Client: A tyrosine sits on a strand beside a helix in my target, a stress-response A/B barrel domain-containing protein from a Dehalococcoidia bacterium. What does that surface want from a minibinder?

Target: MIRHIVTITLLENAPAKDIEAFFEELTPISEHPKAMDYHCGWNFQDIGQRCDIGISCTFANQADFEEYMASPDHTQPGAILARISKHYSVIDFKEGSPAEGRADTWSRRGSS

Starting binder: GYRVRDRTPEERVELFRESARAVASRPLTDEEREQAAFPLAKLALQIRDEAGLPDESRSRSEQYRALIDEIMSNLGDPDAVLAKLGL

A model of the two together, with the target as the first chain:
């Protein structure tokens, strides 16, 4: 199982119509046969530096994940994300594996 | 209106144009420009593939990286990016 998580900090002046369009573009992912356990929501905490929107779903395997990532169901909301976000972060990890041995050897990778 | 993922090829190209222009209308740091270029490059790659114009001379990774660089340089002129894709 591959967990896909996105956190989004919106631009202070992001147009409401573009934010609504972003959620409209996400509608097909909630019904996507390979994007399981889909959740999307607004952060209800406003204390400190926090993200505004969170997205989470899971994929059975690498092939399903790659198929989704290349599809319009992902690329179209991605284009709108570029318009509305100040910052976003993405993490993709294998579920059920504990954080395998990385703390002892962790170093920050180079640029992009 | 109520919109389900049903875009024509022309509508996907217009989504790319609108999004690139909206990003370019803002003062951005280099990091912010790069972060915006990633999803725009994925859409641009999809648009080219759907037009039947894949670049068989390079790996997928090489194509993606080249598009990120092109978009970062040409956010205000998305038609220049599309022209490089043969569109």
């Amino acid at each position: 199982m591959i967990r896909h998580i996105v956190t989004i900090t919106l631009l202070e002046n992001a147009p409401a119509k573009d934010i609504e369009a972003f959620f409209e573009e996400l509608t097909p992912i909630s019904e996507h046969p390979k994007a399981m356990d889909y959740h999307c929501g607004w952060n209800f905490q406003d204390i400190g530096q926090r993200c505004d929107i969170g997205i989470s779903c899971t994929f059975a395997n690498q092939a399903d994940f790659e198929e989704y990532m290349a599809s319009p169901d992902h690329t179209q909301p991605g284009a709108i994300l570029a318009r509305i976000s100040k910052h976003y972060s993405v993490i993709d990890f294998k579920e059920g594996s504990p954080a395998e041995g990385r703390a002892d050897t962790w170093s920050r990778r180079g640029s992009s | 209106g109520y919109r389900v993922r049903d875009r024509t090829p022309e509508e996907r190209v217009e989504l790319f144009r609108e999004s690139a222009r909206a990003v370019a209308s803002r003062p951005l740091t280099d990091e912010e420009r790069e972060q915006a270029a990633f999803p725009l490059a994925k859409l641009a790659l999809q648009i080219r593939d759907e037009a039947g114009l894949p670049d068989e001379s390079r790996s997928r990774s090489e194509q993606y990286r080249a598009l990120i660089d092109e978009i970062m340089s040409n956010l205000g002129d998305p038609d220049a990016v599309l022209a490089k894709l043969g569109l």

Consultant: All the structures and binding effects I describe are computed, not measured. That tyrosine, target Y88, forms backbone hydrogen bonds with binder Q35. The binder's first two helices lie against the target helix spanning P72 to R83, while binder R5 and R7 form salt bridges with target E25.

Client: What does P39L do, in the binder's second helix?

Consultant: It gives a better predicted binder and becomes the incumbent, the design to beat. Proline touches only target G78, whereas leucine also reaches L81, A82 and Y88. Glycine has no side chain, so it probably leaves a hollow that leucine fills. Removing proline may also steady the binder's helix.

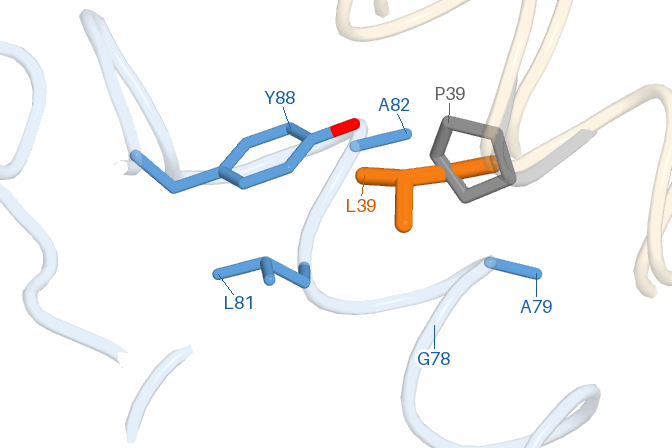
P39L beside target G78, L81, A82 and Y88, with the old side chain gray, the new one orange and target residues blue. The close-ups each come from a single predicted structure, whose polar contacts are dashed; only those that persist from model to model count as bonds in the text.

Client: And Y2R, near the binder's N-terminus?

Consultant: Predicted binding is about the same. Tyrosine rests against target P28 and E31, and arginine finds no lasting partner, so those contacts seem dispensable. The incumbent stays.

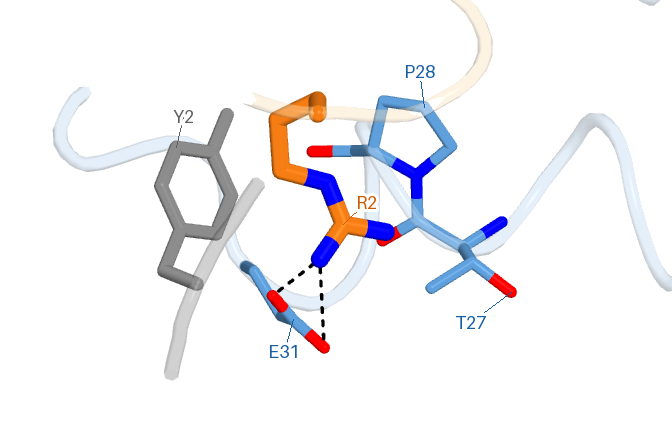
Y2R near target P28 and E31, with the old binder overlaid on the new pose.

Client: How about R12Q in the first helix?

Consultant: This mutant is expected to bind much like the incumbent and is not kept. Arginine touches target P72 and hydrogen-bonds to Q76, while glutamine only grazes Q76. That hydrogen bond apparently adds little.

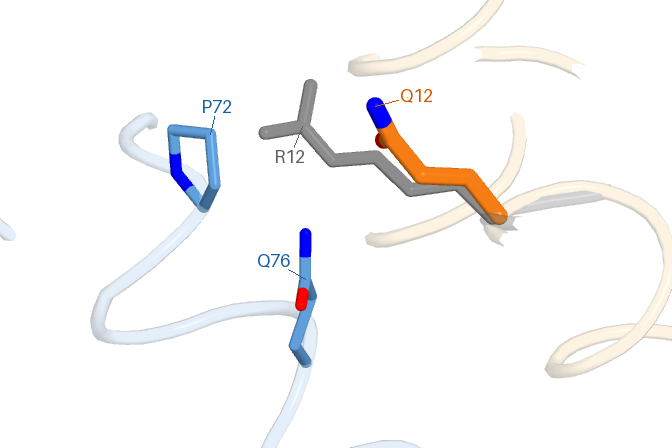
R12Q with target P72 and Q76.

Client: What happens with R3V in the opening loop?

Consultant: It is a poorer predicted binder. Arginine merely brushes target P28 and E31, and valine brushes E31 alone, so the contacts don't explain the drop.

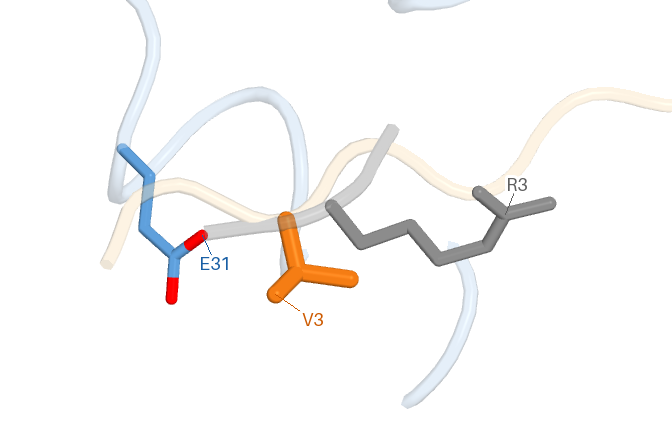
R3V beside target E31.

Client: Suppose the second helix carries Q35E/K42Y?

Consultant: Expected binding is essentially unchanged, so neither change is adopted. Glutamate preserves the hydrogen bonds to target H87 and Y88. Tyrosine extends lysine's contact with target H74 to M69 and T75, but elsewhere binder R7 loses its hydrogen bond to target Q76. Gains and losses may cancel.

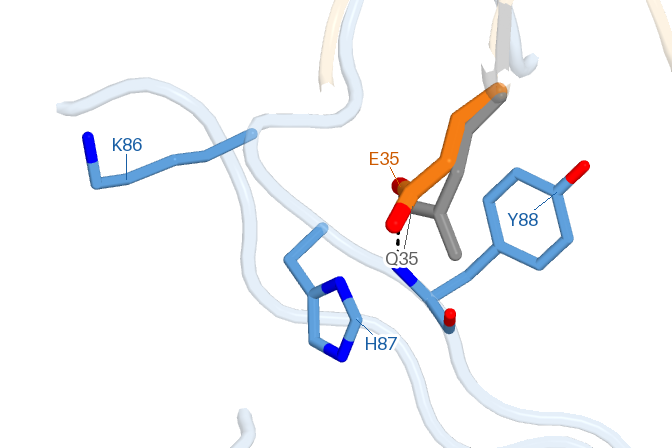
Q35E with target K86, H87 and Y88.

Client: What about L15F in the first helix?

Consultant: Expect a much weaker binder. Leucine sits against target Q76 and A79. Phenylalanine touches these and I80, but binder R7 and R12 stop packing against target Q76. The ring may be too bulky here, disturbing its neighbours.

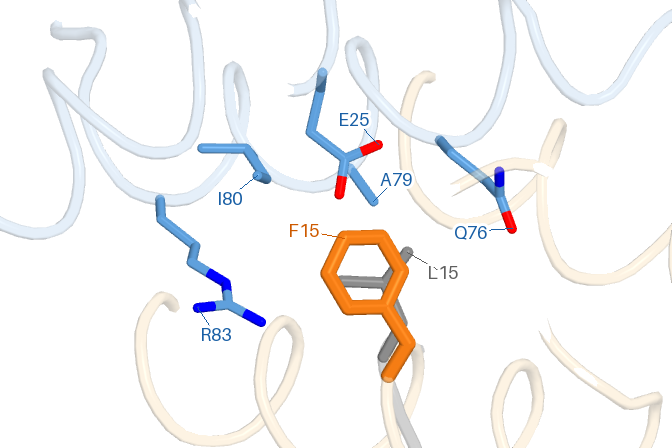
L15F among target Q76, A79 and I80.

Client: How does Q35R fare?

Consultant: The mutant is a poorer predicted binder. Arginine retains the hydrogen bond to target H87 but loses one to the Y88 backbone, and binder E32 leaves target K86. Since glutamate is tolerated in the Q35E/K42Y pair, positive charge near target K86 may be the trouble.

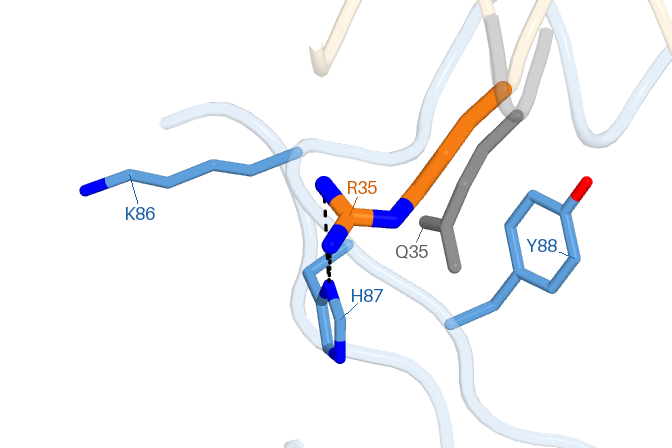
Q35R alongside target K86, H87 and Y88.

Client: And L15Y?

Consultant: A far poorer predicted binder results. Tyrosine keeps target Q76 but trades A79 for I80. The hydrogen bonds from binder R7 to target Q76 and from binder S19 to target R83 disappear. Both aromatic replacements suggest a space sized for leucine.

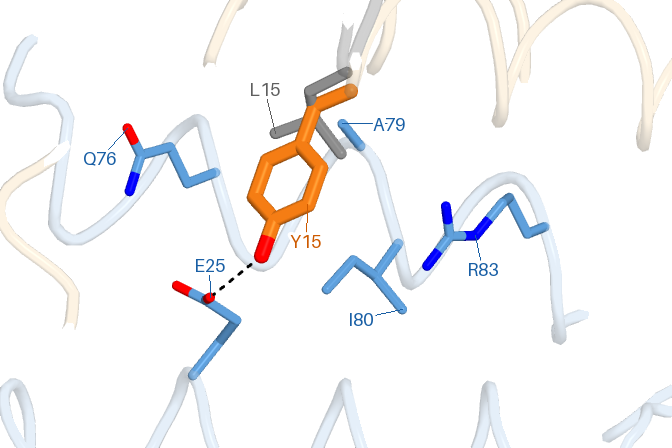
L15Y with target Q76, A79, I80 and R83.

Client: What does Q46Y do, further along the second helix?

Consultant: It is neither a better nor a poorer predicted binder, so glutamine stays. Glutamine lies against target P72 and T75, and tyrosine keeps only P72, suggesting some latitude here.

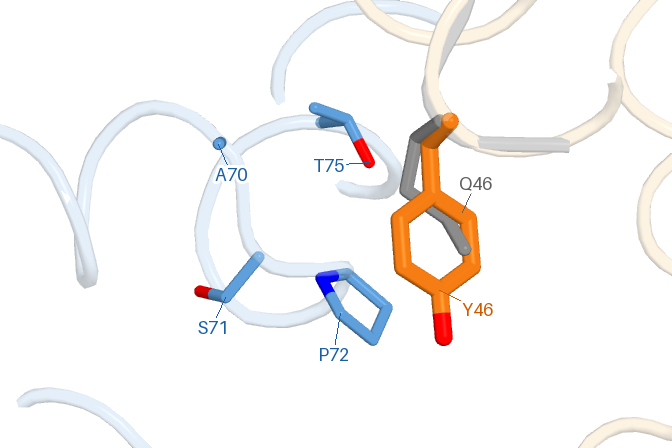
Q46Y near target P72 and T75.

Client: What comes of Y2F?

Consultant: Predicted binding holds level. Without the hydroxyl, the ring still meets target E31 but no longer P28. The incumbent is unchanged.

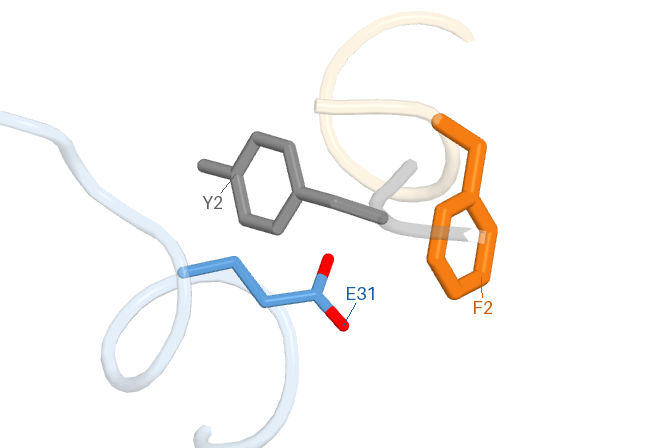
Y2F beside target E31, with the old binder superimposed on the new pose.

Client: And Y2D?

Consultant: It too is expected to bind about as well, and is set aside. Aspartate gives up tyrosine's contacts with target P28 and E31. With aromatic, positive and negative side chains all tolerated, this position probably contributes little.

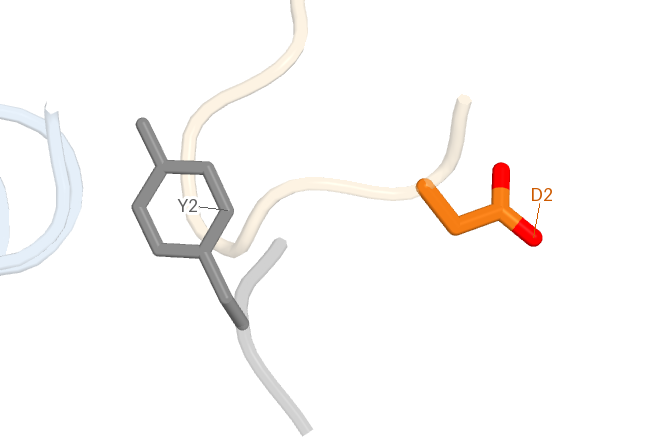
Y2D with the old binder overlaid on the new pose and no target residue near enough to draw.

Client: What about V4P/A36Q, in the opening loop and second helix?

Consultant: This mutant is expected to be a stronger binder, and both changes join P39L in the incumbent. Proline, like valine, only skims target P28 and D73. Glutamine keeps alanine's contact with target A82 and adds hydrogen bonds to S85 and the K86 backbone. Nearby, binder E32 gains a salt bridge with target K86, and binder R26 and L28 settle against target P15 and L11, respectively. An amide reaching polar groups beyond alanine's range is a plausible cause, but neither change is tested alone.

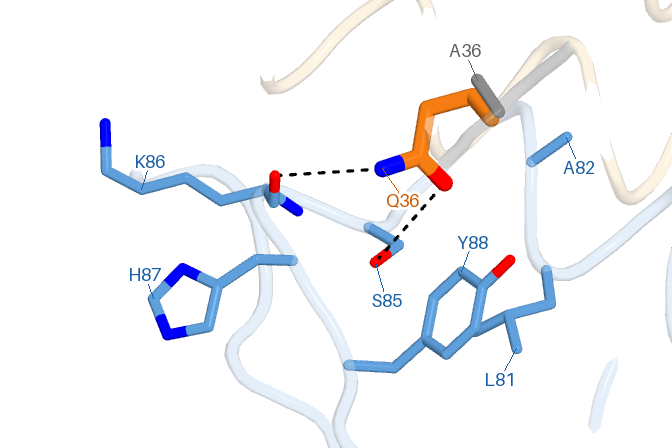
A36Q with target A82, S85 and K86.

Client: From there, how does P4A/A22S compare?

Consultant: It is a poorer predicted binder. Alanine loses proline's faint contacts, while serine in the first helix touches target R83 as alanine does. Binder R26 loses its salt bridge to target D18. A looser loop or the added polarity could be responsible, and the pair can't separate them.

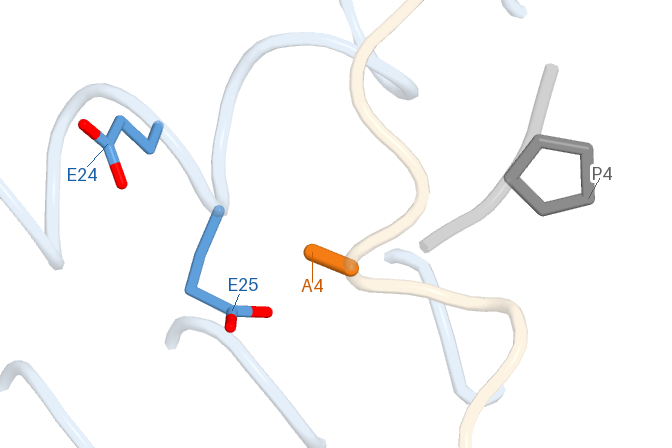
P4A near target E24 and E25, with the old binder laid over the new pose.

Client: What is the effect of R3M/L39F?

Consultant: A much weaker binder is expected. Methionine grazes target P28 just as arginine does. Phenylalanine gains target H74 but loses A82, and binder L40, L43 and Q46 lose packing against the target helix. The ring may wedge the helices apart, though R3M could share the blame.

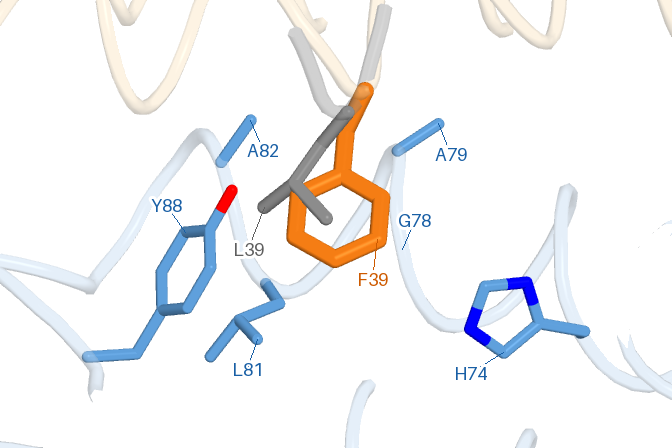
L39F among target H74, G78, L81, A82 and Y88.

Client: And D49R, late in the second helix?

Consultant: That makes a poorer predicted binder. Aspartate has no stable target contact, and arginine gains a hydrogen bond to the backbone of target A70. However, binder S19 loses its bond to target R83, and packing on target L11 and P15 loosens. A new contact at one edge may cost more at the other.

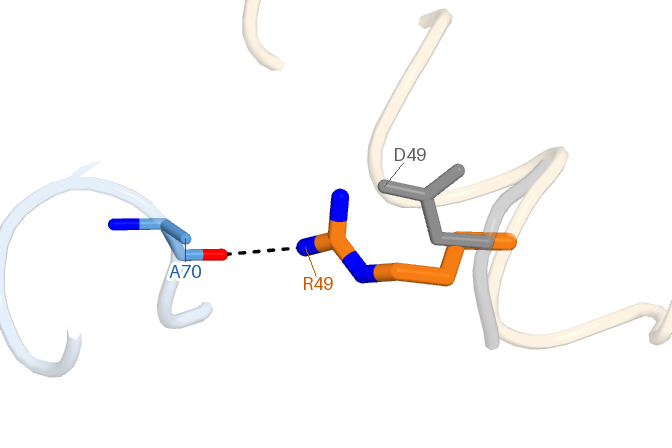
D49R beside target A70.

Client: How about Y64L in the third helix?

Consultant: It is expected to be a weaker binder. Neither side chain has a lasting target contact, so the interface offers no explanation. Tyrosine might support the binder's own fold.

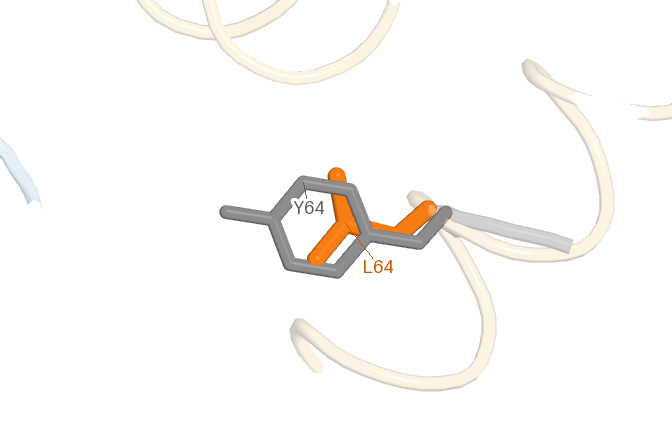
Y64L, with no target residue close enough to show.

Client: What does Q35R do in the present incumbent?

Consultant: Here it is a far poorer predicted binder. The backbone hydrogen bonds with target Y88 survive, but contact with target H87 goes, as does packing by binder R26 on target P15 and binder L28 on target L11. Arginine's charge or length therefore explains both Q35R mutants more plausibly than any single lost bond.

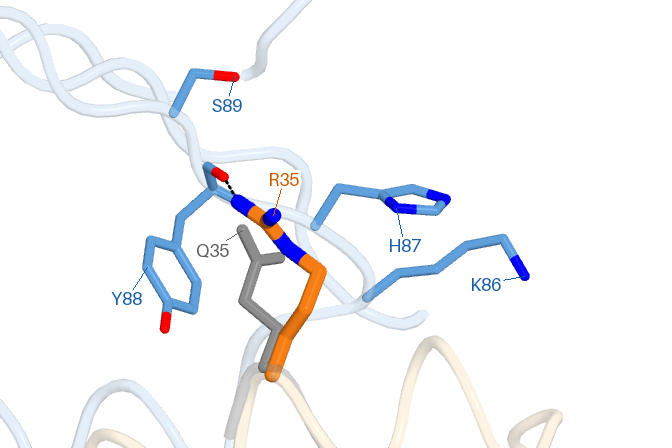
Q35R with target K86, H87, Y88 and S89.

Client: And R26E/L28F, in the loop between the first two helices?

Consultant: The prediction is a weaker binder. Glutamate still touches target L11 but gives up arginine's contact with P15, salt bridge with D18 and hydrogen bond to the R83 backbone. Phenylalanine keeps leucine's partners, target L11 and K86. Reversing the charge near an aspartate is the likelier cause, although it is not isolated.

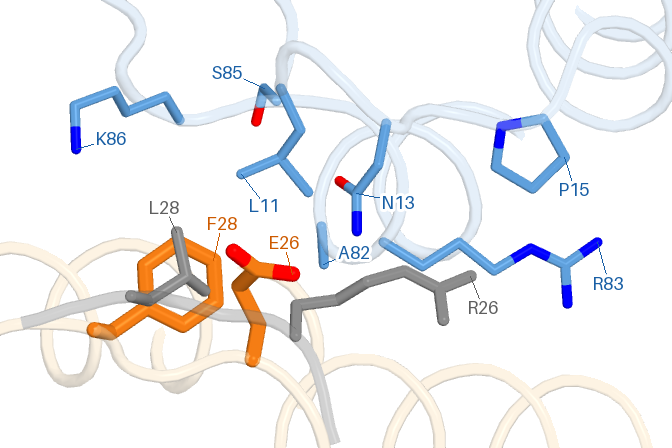
R26E/L28F with target L11, P15, R83 and K86.

Client: Which design comes out best overall?

Consultant: The one carrying V4P/A36Q/P39L. It is a far better predicted binder than the start, with a confidently modelled interface.

Final binder: GYRPRDRTPEERVELFRESARAVASRPLTDEEREQQAFLLAKLALQIRDEAGLPDESRSRSEQYRALIDEIMSNLGDPDAVLAKLGL

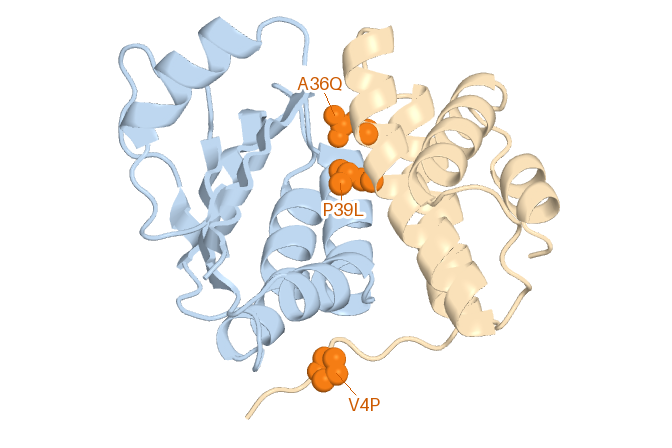
The final complex, with the target pale blue, the binder pale orange and the V4P/A36Q/P39L side chains as orange spheres.

Client: So what does this target want?

Consultant: The predictions favor medium-sized aliphatic side chains against its helix: binder L39 over target G78, L81, A82 and Y88, and binder L15 against target Q76, A79 and I80. Along the strand they favor hydrogen bonding, with binder Q35 pairing with the backbone of target Y88, and binder Q36, introduced together with P4, reaching target S85 and K86. Complementary charges surround this core. Binder R26 pairs with target D18, and binder R5, R7, E18 and E32, none of them varied, form further salt bridges.

They disfavor aromatic rings at binder position 15, arginine at 35 or 49, and, judging from paired changes, phenylalanine at 39 and glutamate at 26. Binder positions 2, 12 and 46 tolerate the replacements tried, whereas R3 and Y64 are worth keeping despite little or no target contact. An added contact seems to help predicted binding only when the rest of the interface stays seated.